Target, an anti-sigma factor antagonist from Ignavibacteriota: MDIKIEEKYNSVVVHLRGKLFGGPFAEELNNALHKLLDEDKTNIVLDLDGVTVLNSSGFGILVASYTTVKNGGGELKLARISNKIEGLLSITKLNQIFEQYPTIEEALKSFG

Starting design, a 70-residue minibinder: GMFERVFDEYEKALVKLLYYADRAIRARDGRERERYARLYNKTFDELMYHLDLLLRALEREERREERERQ

This is the structural model for those sequences.
């Protein structure tokens, strides 16, 4: 599982690639989010285009990421979610927590 | 049914989780913040337990439907 950080004018895009399971990846993502928040980079987009598999621990990582960013005074948004993951977010009511966008551009524009 | 009961427990946990997260952010001192953080962590475990049950149930239904098409 790989994390790539891309800084924009007033936002940061965090690209995730691979299988979103718990363990070392959860710690790596959490550390990256804390670092961004410490640098006052509070408009954060998680790009899920590269995420192929998401289990319950992966949803846990997303919820934990949400609360980490909110606690740091930021906003966390999701971009480029597969139809299957979108359906699972809807069924689990997690779509009420996460703002979701089909493109990174739309997510970036929402920080207005 | 069982699915509906698990879903109800999941939703209750989700509402509590968000409430405790908000209370921890708004806490007036470190003792209060720690109290809500502990409640948040406990509720997170409850949420993950029920979420896991829901996702397993959805997977079983998907496999059953695939067998019926074959």
């Amino acid at each position: 599982m790989d994390i790539k950080i891309e800084e924009k004018y007033n936002s940061v895009v965090v690209h995730l690639r691979g299988k979103l399971f718990g363990g070392p990846f959860a710690e790596e993502l959490n550390n990256a989010l804390h670092k961004l928040l410490d640098e006052d980079k509070t408009n954060i987009v998680l790009d899920l285009d590269g995420v192929t598999v998401l289990n319950s621990s992966g949803f846990g990582i997303l919820v934990a990421s949400y609360t980490t960013v909110k606690n740091g005074g930021g906003e966390l948004k999701l971009a480029r979610i597969s139809n299957k993951i979108e359906g699972l977010l809807s069924i689990t009511k997690l779509n009420q927590i996460f703002e979701q966008y089909p493109t990174i551009e739309e997510a970036l524009k929402s920080f207005g | 049914g069982m699915f509906e009961r698990v879903f109800d427990e999941y939703e209750k946990a989700l509402v509590k989780l968000l409430y405790y997260a908000d209370r921890a952010i708004r806490a007036r001192d470190g003792r209060e913040r720690e109290r809500y953080a502990r409640l948040y962590n406990k509720t997170f475990d409850e949420l993950m337990y029920h979420l896991d049950l829901l996702l397993r149930a959805l997977e079983r239904e998907e496999r059953r439907e695939e067998r019926e098409r074959q």

The site was mostly helical, spanning target N55 to N71 and L88 to I97. On the binder's first helix, F7 and E11 met target K93, Y10 hydrogen-bonded to the T92 backbone, L14 and L18 lay against I97, and I25 reached N71. On its second helix, Y40 and D52 hydrogen-bonded to target T67 and S56 respectively, while F44, M48, L51, L55 and L58 covered a patch that included target F59, G60, V63 and I91. All structures and binding outcomes here were predicted from modelled complexes, not measured.

## Mutant 1

Following L18→F and F44→H, the complex was predicted to be less stable. Binder L18 had rested on target I97, and F44 on G60 and V63. The mutant could not be placed reliably, so its contacts were unknown. Polar histidine may have suited that nonpolar patch poorly, but neither substitution was tested alone.

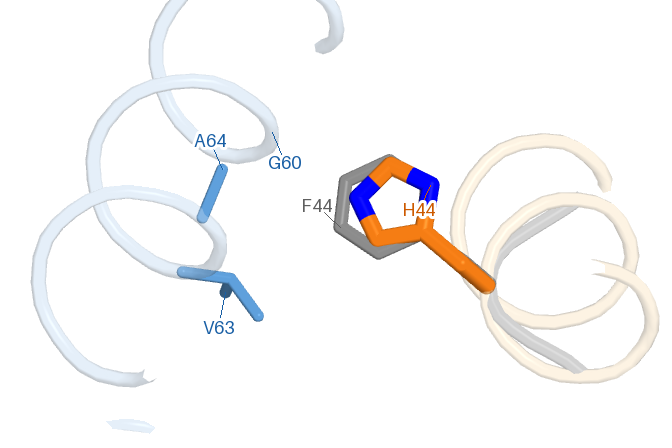
Binder F44→H beside target G60, V63 and A64, with the old side chain gray, the new one orange and target residues blue. Dashes in these pictures mark polar contacts in a single prediction; the text follows the consensus of the predictions, so the two can differ.

## Mutant 2

Once F7→D and L55→M were introduced, predicted binding became neither tighter nor weaker. Binder position 7 lost target K93, while M55 kept S56 and F59 and added L88. Binder E62 also formed a salt bridge with target K84. These changes may have cancelled or mattered little, and the starting sequence remained the working design.

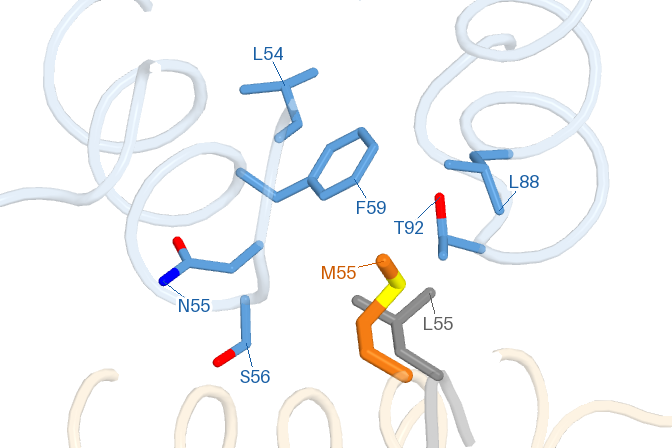
Binder L55→M among target S56, F59, L88 and T92.

## Mutant 3

The mutant carrying I25→M and L47→F, modelled with the target, was seemingly a stronger binder. On the second helix, L47 had made no consistent contact, whereas F47 reached target V63. Binder M25 only grazed target K70 and N71. Nearby packing shifted: binder L54 gained target T92, F44 lost V63 in this model, and L51 lost F59 and T92. An aromatic ring filling nonpolar space seemed the likelier cause, though it was not isolated. Both substitutions entered the working design.

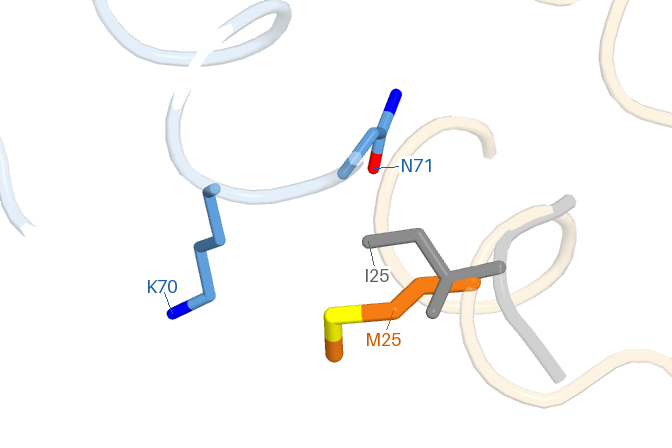
Binder I25→M beside target K70 and N71.

## Mutant 4

Introducing A21→M, A24→Y and M25→I gave a large improvement in predicted binding. The two first-helix alanines had made little or no contact. Now binder M21 lay against target Y66, Y24 met T67 and hydrogen-bonded to N71, and the restored I25 rested on K70. Binder R33 also gained a hydrogen bond to target N71, L18 added Q96, and L14 exchanged L94 for K93. Longer side chains probably spanned a gap that alanine could not, though their individual shares were unknown. All three substitutions were carried forward.

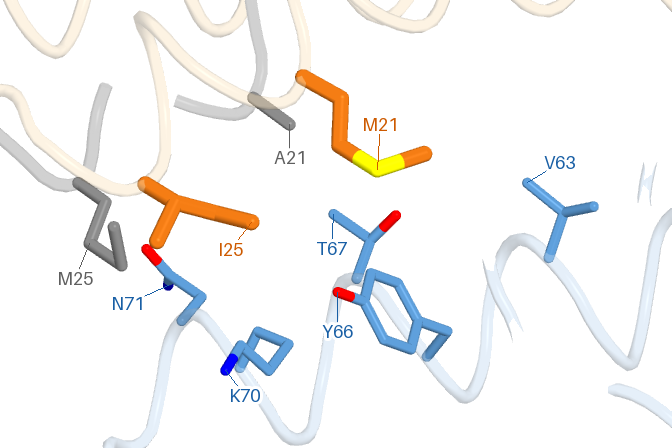
Binder A21→M and M25→I near target Y66, T67, K70 and N71.

## Mutant 5

After F3→Y and M48→I, the modelled complex was about as stable as that of the working design. Binder Y3 only brushed target I91, and I48 sat more loosely on S56 and G60 than methionine had. Binder L51 regained target F59, perhaps compensating. Neither substitution was kept.

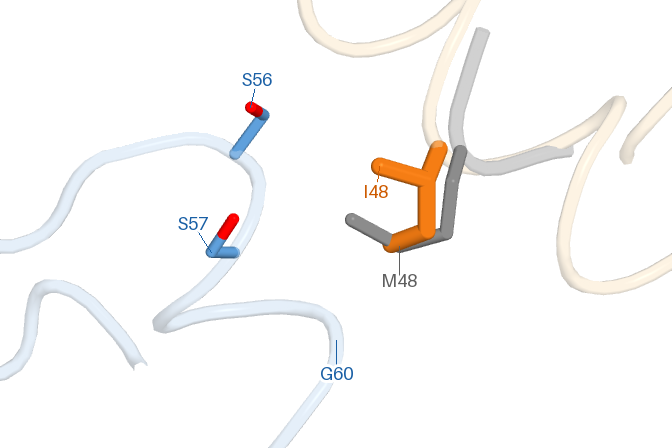
Binder M48→I beside target S56, S57 and G60.

## Mutant 6

With Y10→H and M48→I in place, predicted affinity was essentially unchanged, and the working design stood. Binder H10 preserved tyrosine's packing and backbone hydrogen bond at target T92, suggesting that either polar ring could serve. Binder I48 kept target S56 but lost G60, while L14, M21 and I25 picked up target L94, T67 and N71 respectively.

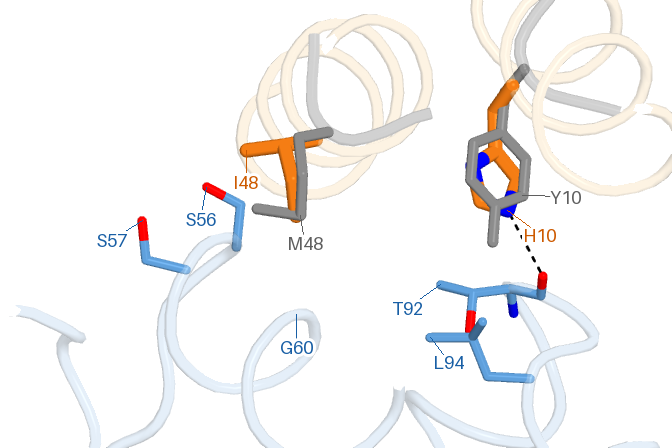
Binder M48→I and Y10→H with target S56, G60, T92 and L94.

## Mutant 7

Modelled in complex, the mutant with L14→R, F44→W and L55→A appeared to bind more weakly. Binder R14 hydrogen-bonded to target Q96 but brought a positive charge close to K93, and L18 lost Q96. Binder A55 gave up target F59 and scarcely reached S56, whereas W44 retained phenylalanine's contacts with G60, V63 and A64. Repulsion and lost packing were plausible causes, apparently outweighing a new salt bridge from binder E62 to target K84.

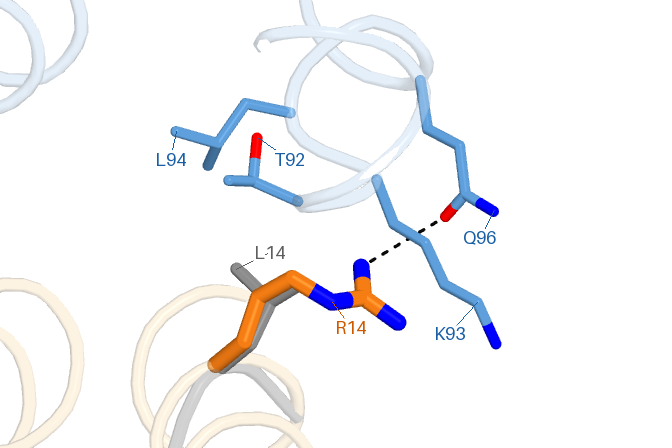
Binder L14→R among target T92, K93, L94 and Q96.

## Mutant 8

Making L18→I and E32→D produced no clear shift in computed binding. Binder I18 touched target Q96 and I97 just as leucine had, and position 32 had no lasting contact with either acidic side chain. Both substitutions were chemically conservative, and neither was adopted.

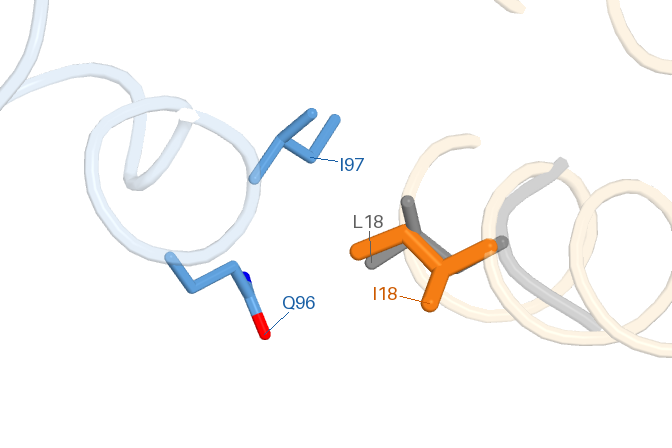
Binder L18→I beside target Q96 and I97.

## Mutant 9

Following M21→V, F44→K and M48→H, the complex was predicted to be far less stable. No dependable arrangement emerged. Binder M21 had contacted target Y66, while F44 and M48 had together covered G60 and its neighbours. Valine may have been too short, and lysine and histidine poor partners for a surface with no negative charge to offset their burial.

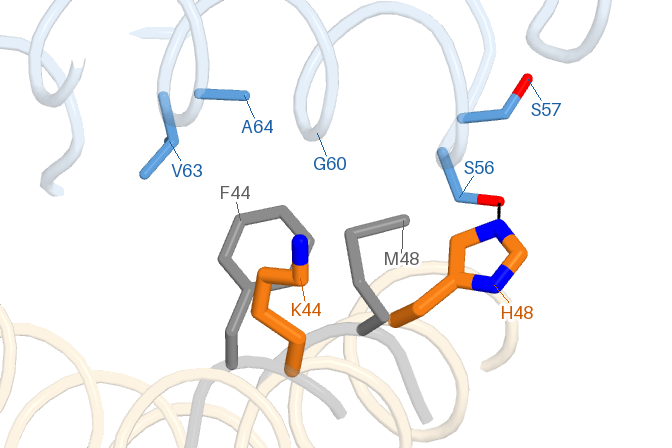
Binder M48→H and F44→K near target S56, G60, V63 and A64.

## Mutant 10

Once F7→K, Y10→H and R69→P were made, the binder was expected to hold about as tightly as before. Binder K7 left target K93 and skimmed I91, H10 again maintained the T92 hydrogen bond, and position 69 stayed off the interface. Binder E11 lost its salt bridge to target K93, while L14 gained L94 and I25 gained N71. The bridge thus seemed dispensable in this setting. The working design was retained.

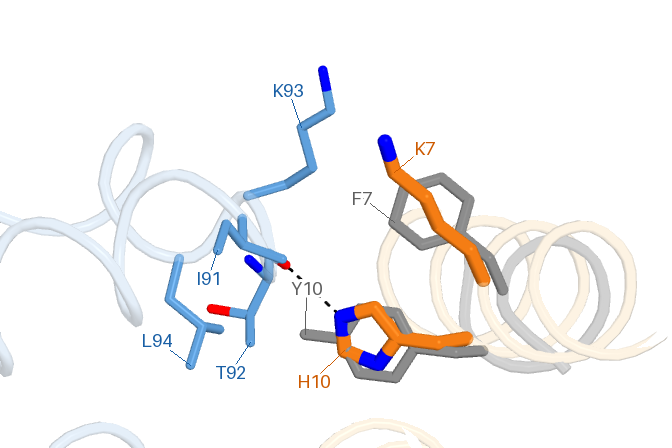
Binder Y10→H and F7→K with target I91, T92, K93 and L94.

## Mutant 11

The mutant combining E11→R, R33→E and L54→A was, in the model, a much weaker binder. It found no well-defined position on the target. Binder E11 had paired with target K93, R33 had hydrogen-bonded to N71, and L54 had rested on T92. Arginine facing lysine could have been repulsive, but all three interactions were put at risk together.

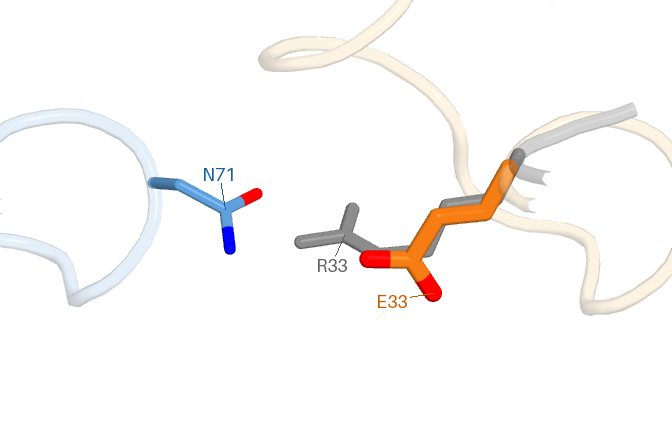
Binder R33→E beside target N71.

## Mutant 12

Introducing L17→M, L18→K and I25→F left predicted binding about level. Binder M17 settled more firmly on target V63, K18 hydrogen-bonded to Q96 while keeping I97, and F25 extended from K70 across Y66, T67 and N71. The contacts did not explain why this broader coverage brought no gain, and the substitutions were not retained.

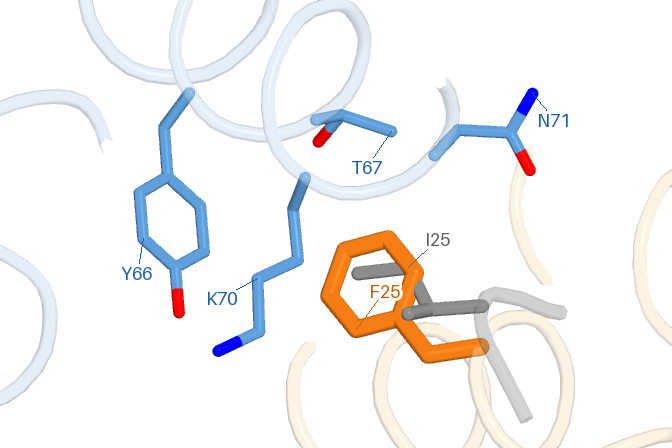
Binder I25→F among target Y66, T67, K70 and N71.

## Mutant 13

After E11→K, L18→M and R33→M, the computed stability of the complex fell sharply. Binder K11 still touched target K93 but could not form the salt bridge. Binder M18 kept target I97 without Q96, and M33 lost the N71 hydrogen bond, although M21 added T67. As in mutant 11, a positive charge at binder position 11 came with the removal of R33, so either or both might have been responsible.

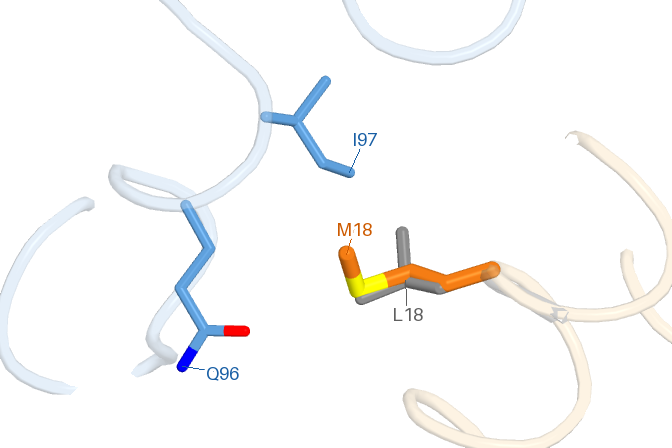
Binder L18→M beside target Q96 and I97.

## Mutant 14

With Y24→L and R60→E introduced, the design became a weaker binder in the prediction. Binder L24 made only glancing contact with target T67 and N71 and lacked tyrosine's hydrogen bond. Binder position 60 had no consistent contact before or after, which pointed to the loss of Y24, although an indirect effect of the charge reversal remained possible.

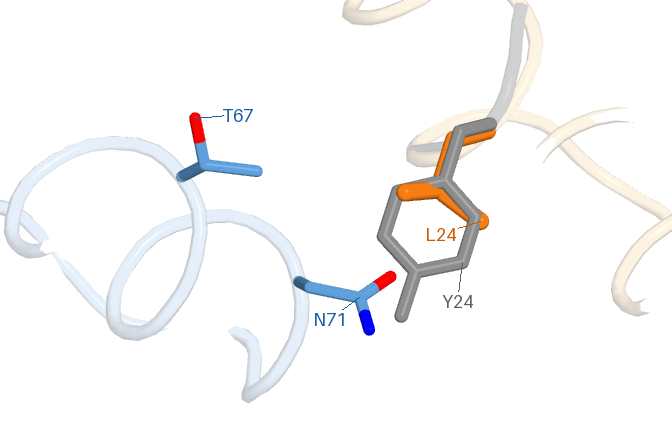
Binder Y24→L beside target T67 and N71.

## Mutant 15

When modelled with the target, the mutant bearing F44→W, M48→K and L51→V seemed to bind far more weakly. Its placement was too uncertain to assign contacts. The original side chains had covered target S56, G60, V63 and A64. Since W44 had preserved its contacts in mutant 7, burying lysine near target G60 was a stronger suspect, though tryptophan's bulk or valine's shorter reach could have contributed.

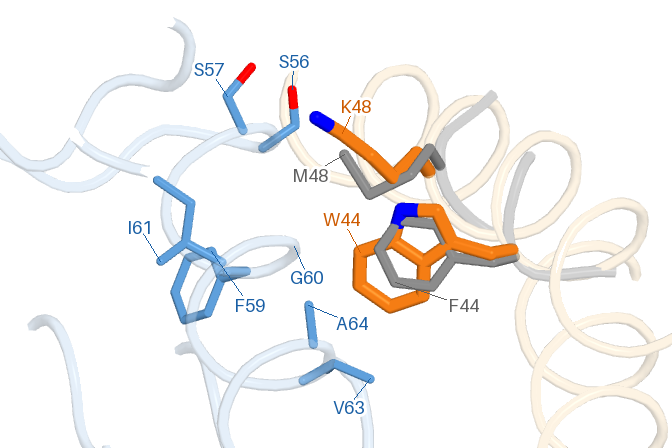
Binder F44→W and M48→K, overlaid on the working design's pose, near target S56, F59, G60, V63 and A64.

## Mutant 16

Making L14→Q, Y40→F and L58→K brought a steep decline in predicted binding. No trustworthy complex was obtained. Binder L14 had lain against target K93 and L58 against I91, and both became polar. Phenylalanine also lacked the hydroxyl that presumably linked binder Y40 to target T67. Any of these changes might have mattered.

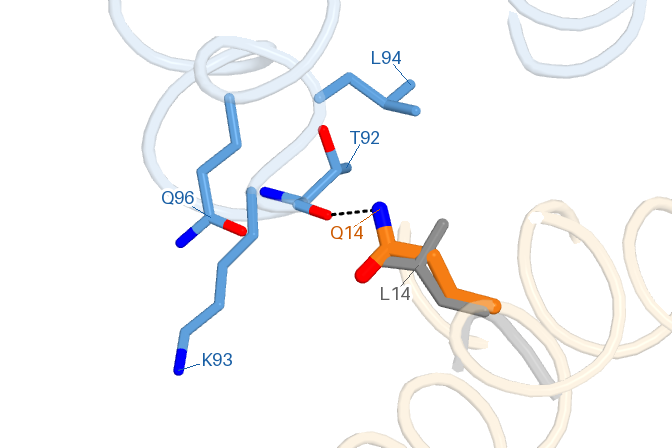
Binder L14→Q among target T92, K93, L94 and Q96.

## The resulting design

The best design overall was mutant 4: GMFERVFDEYEKALVKLLYYMDRYIRARDGRERERYARLYNKTFDEFMYHLDLLLRALEREERREERERQ

It differed from the start by A21→M, A24→Y and L47→F, position 25 having returned to isoleucine. It was predicted to bind far better than the starting design, with a confidently modelled interface.

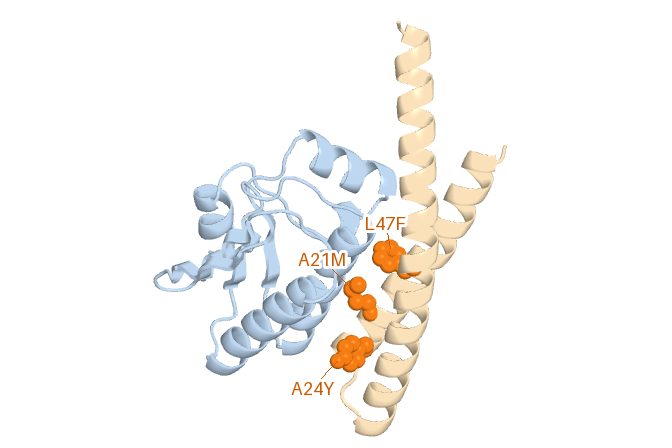
The whole final complex, with the target pale blue, the binder pale orange and side chains that differ from the start as orange spheres.

## What the target wanted

The predictions favored substantial nonpolar side chains over target F59, G60, V63 and A64, supplied by binder F44, F47, M48 and L55. Binder F47 also reached target L94, while L51, L54 and L58 covered S56, T92 and I91. On the first helix, they favored a long hydrophobic residue at 21 against target Y66 and a hydrogen-bonding aromatic at 24 against T67 and N71.

Around this packing, the favored design held polar links from binder Y10 to the target T92 backbone, E11 to K93, R33 to N71, Y40 to T67 and D52 to S56. Binder positions 7, 18 and 25 accepted varied side chains, and H10, I48 and M55 were tolerated, but extra contact alone did not ensure a predicted gain.

The predictions argued against lysine or histidine at binder 44 and 48, positive charge at 11 or 14 beside target K93, shrinking 21, 24 or the second helix's interface leucines, and removing the hydrogen-bonding groups of R33 or Y40. Every mutant combined substitutions, so each of these preferences remained an inference.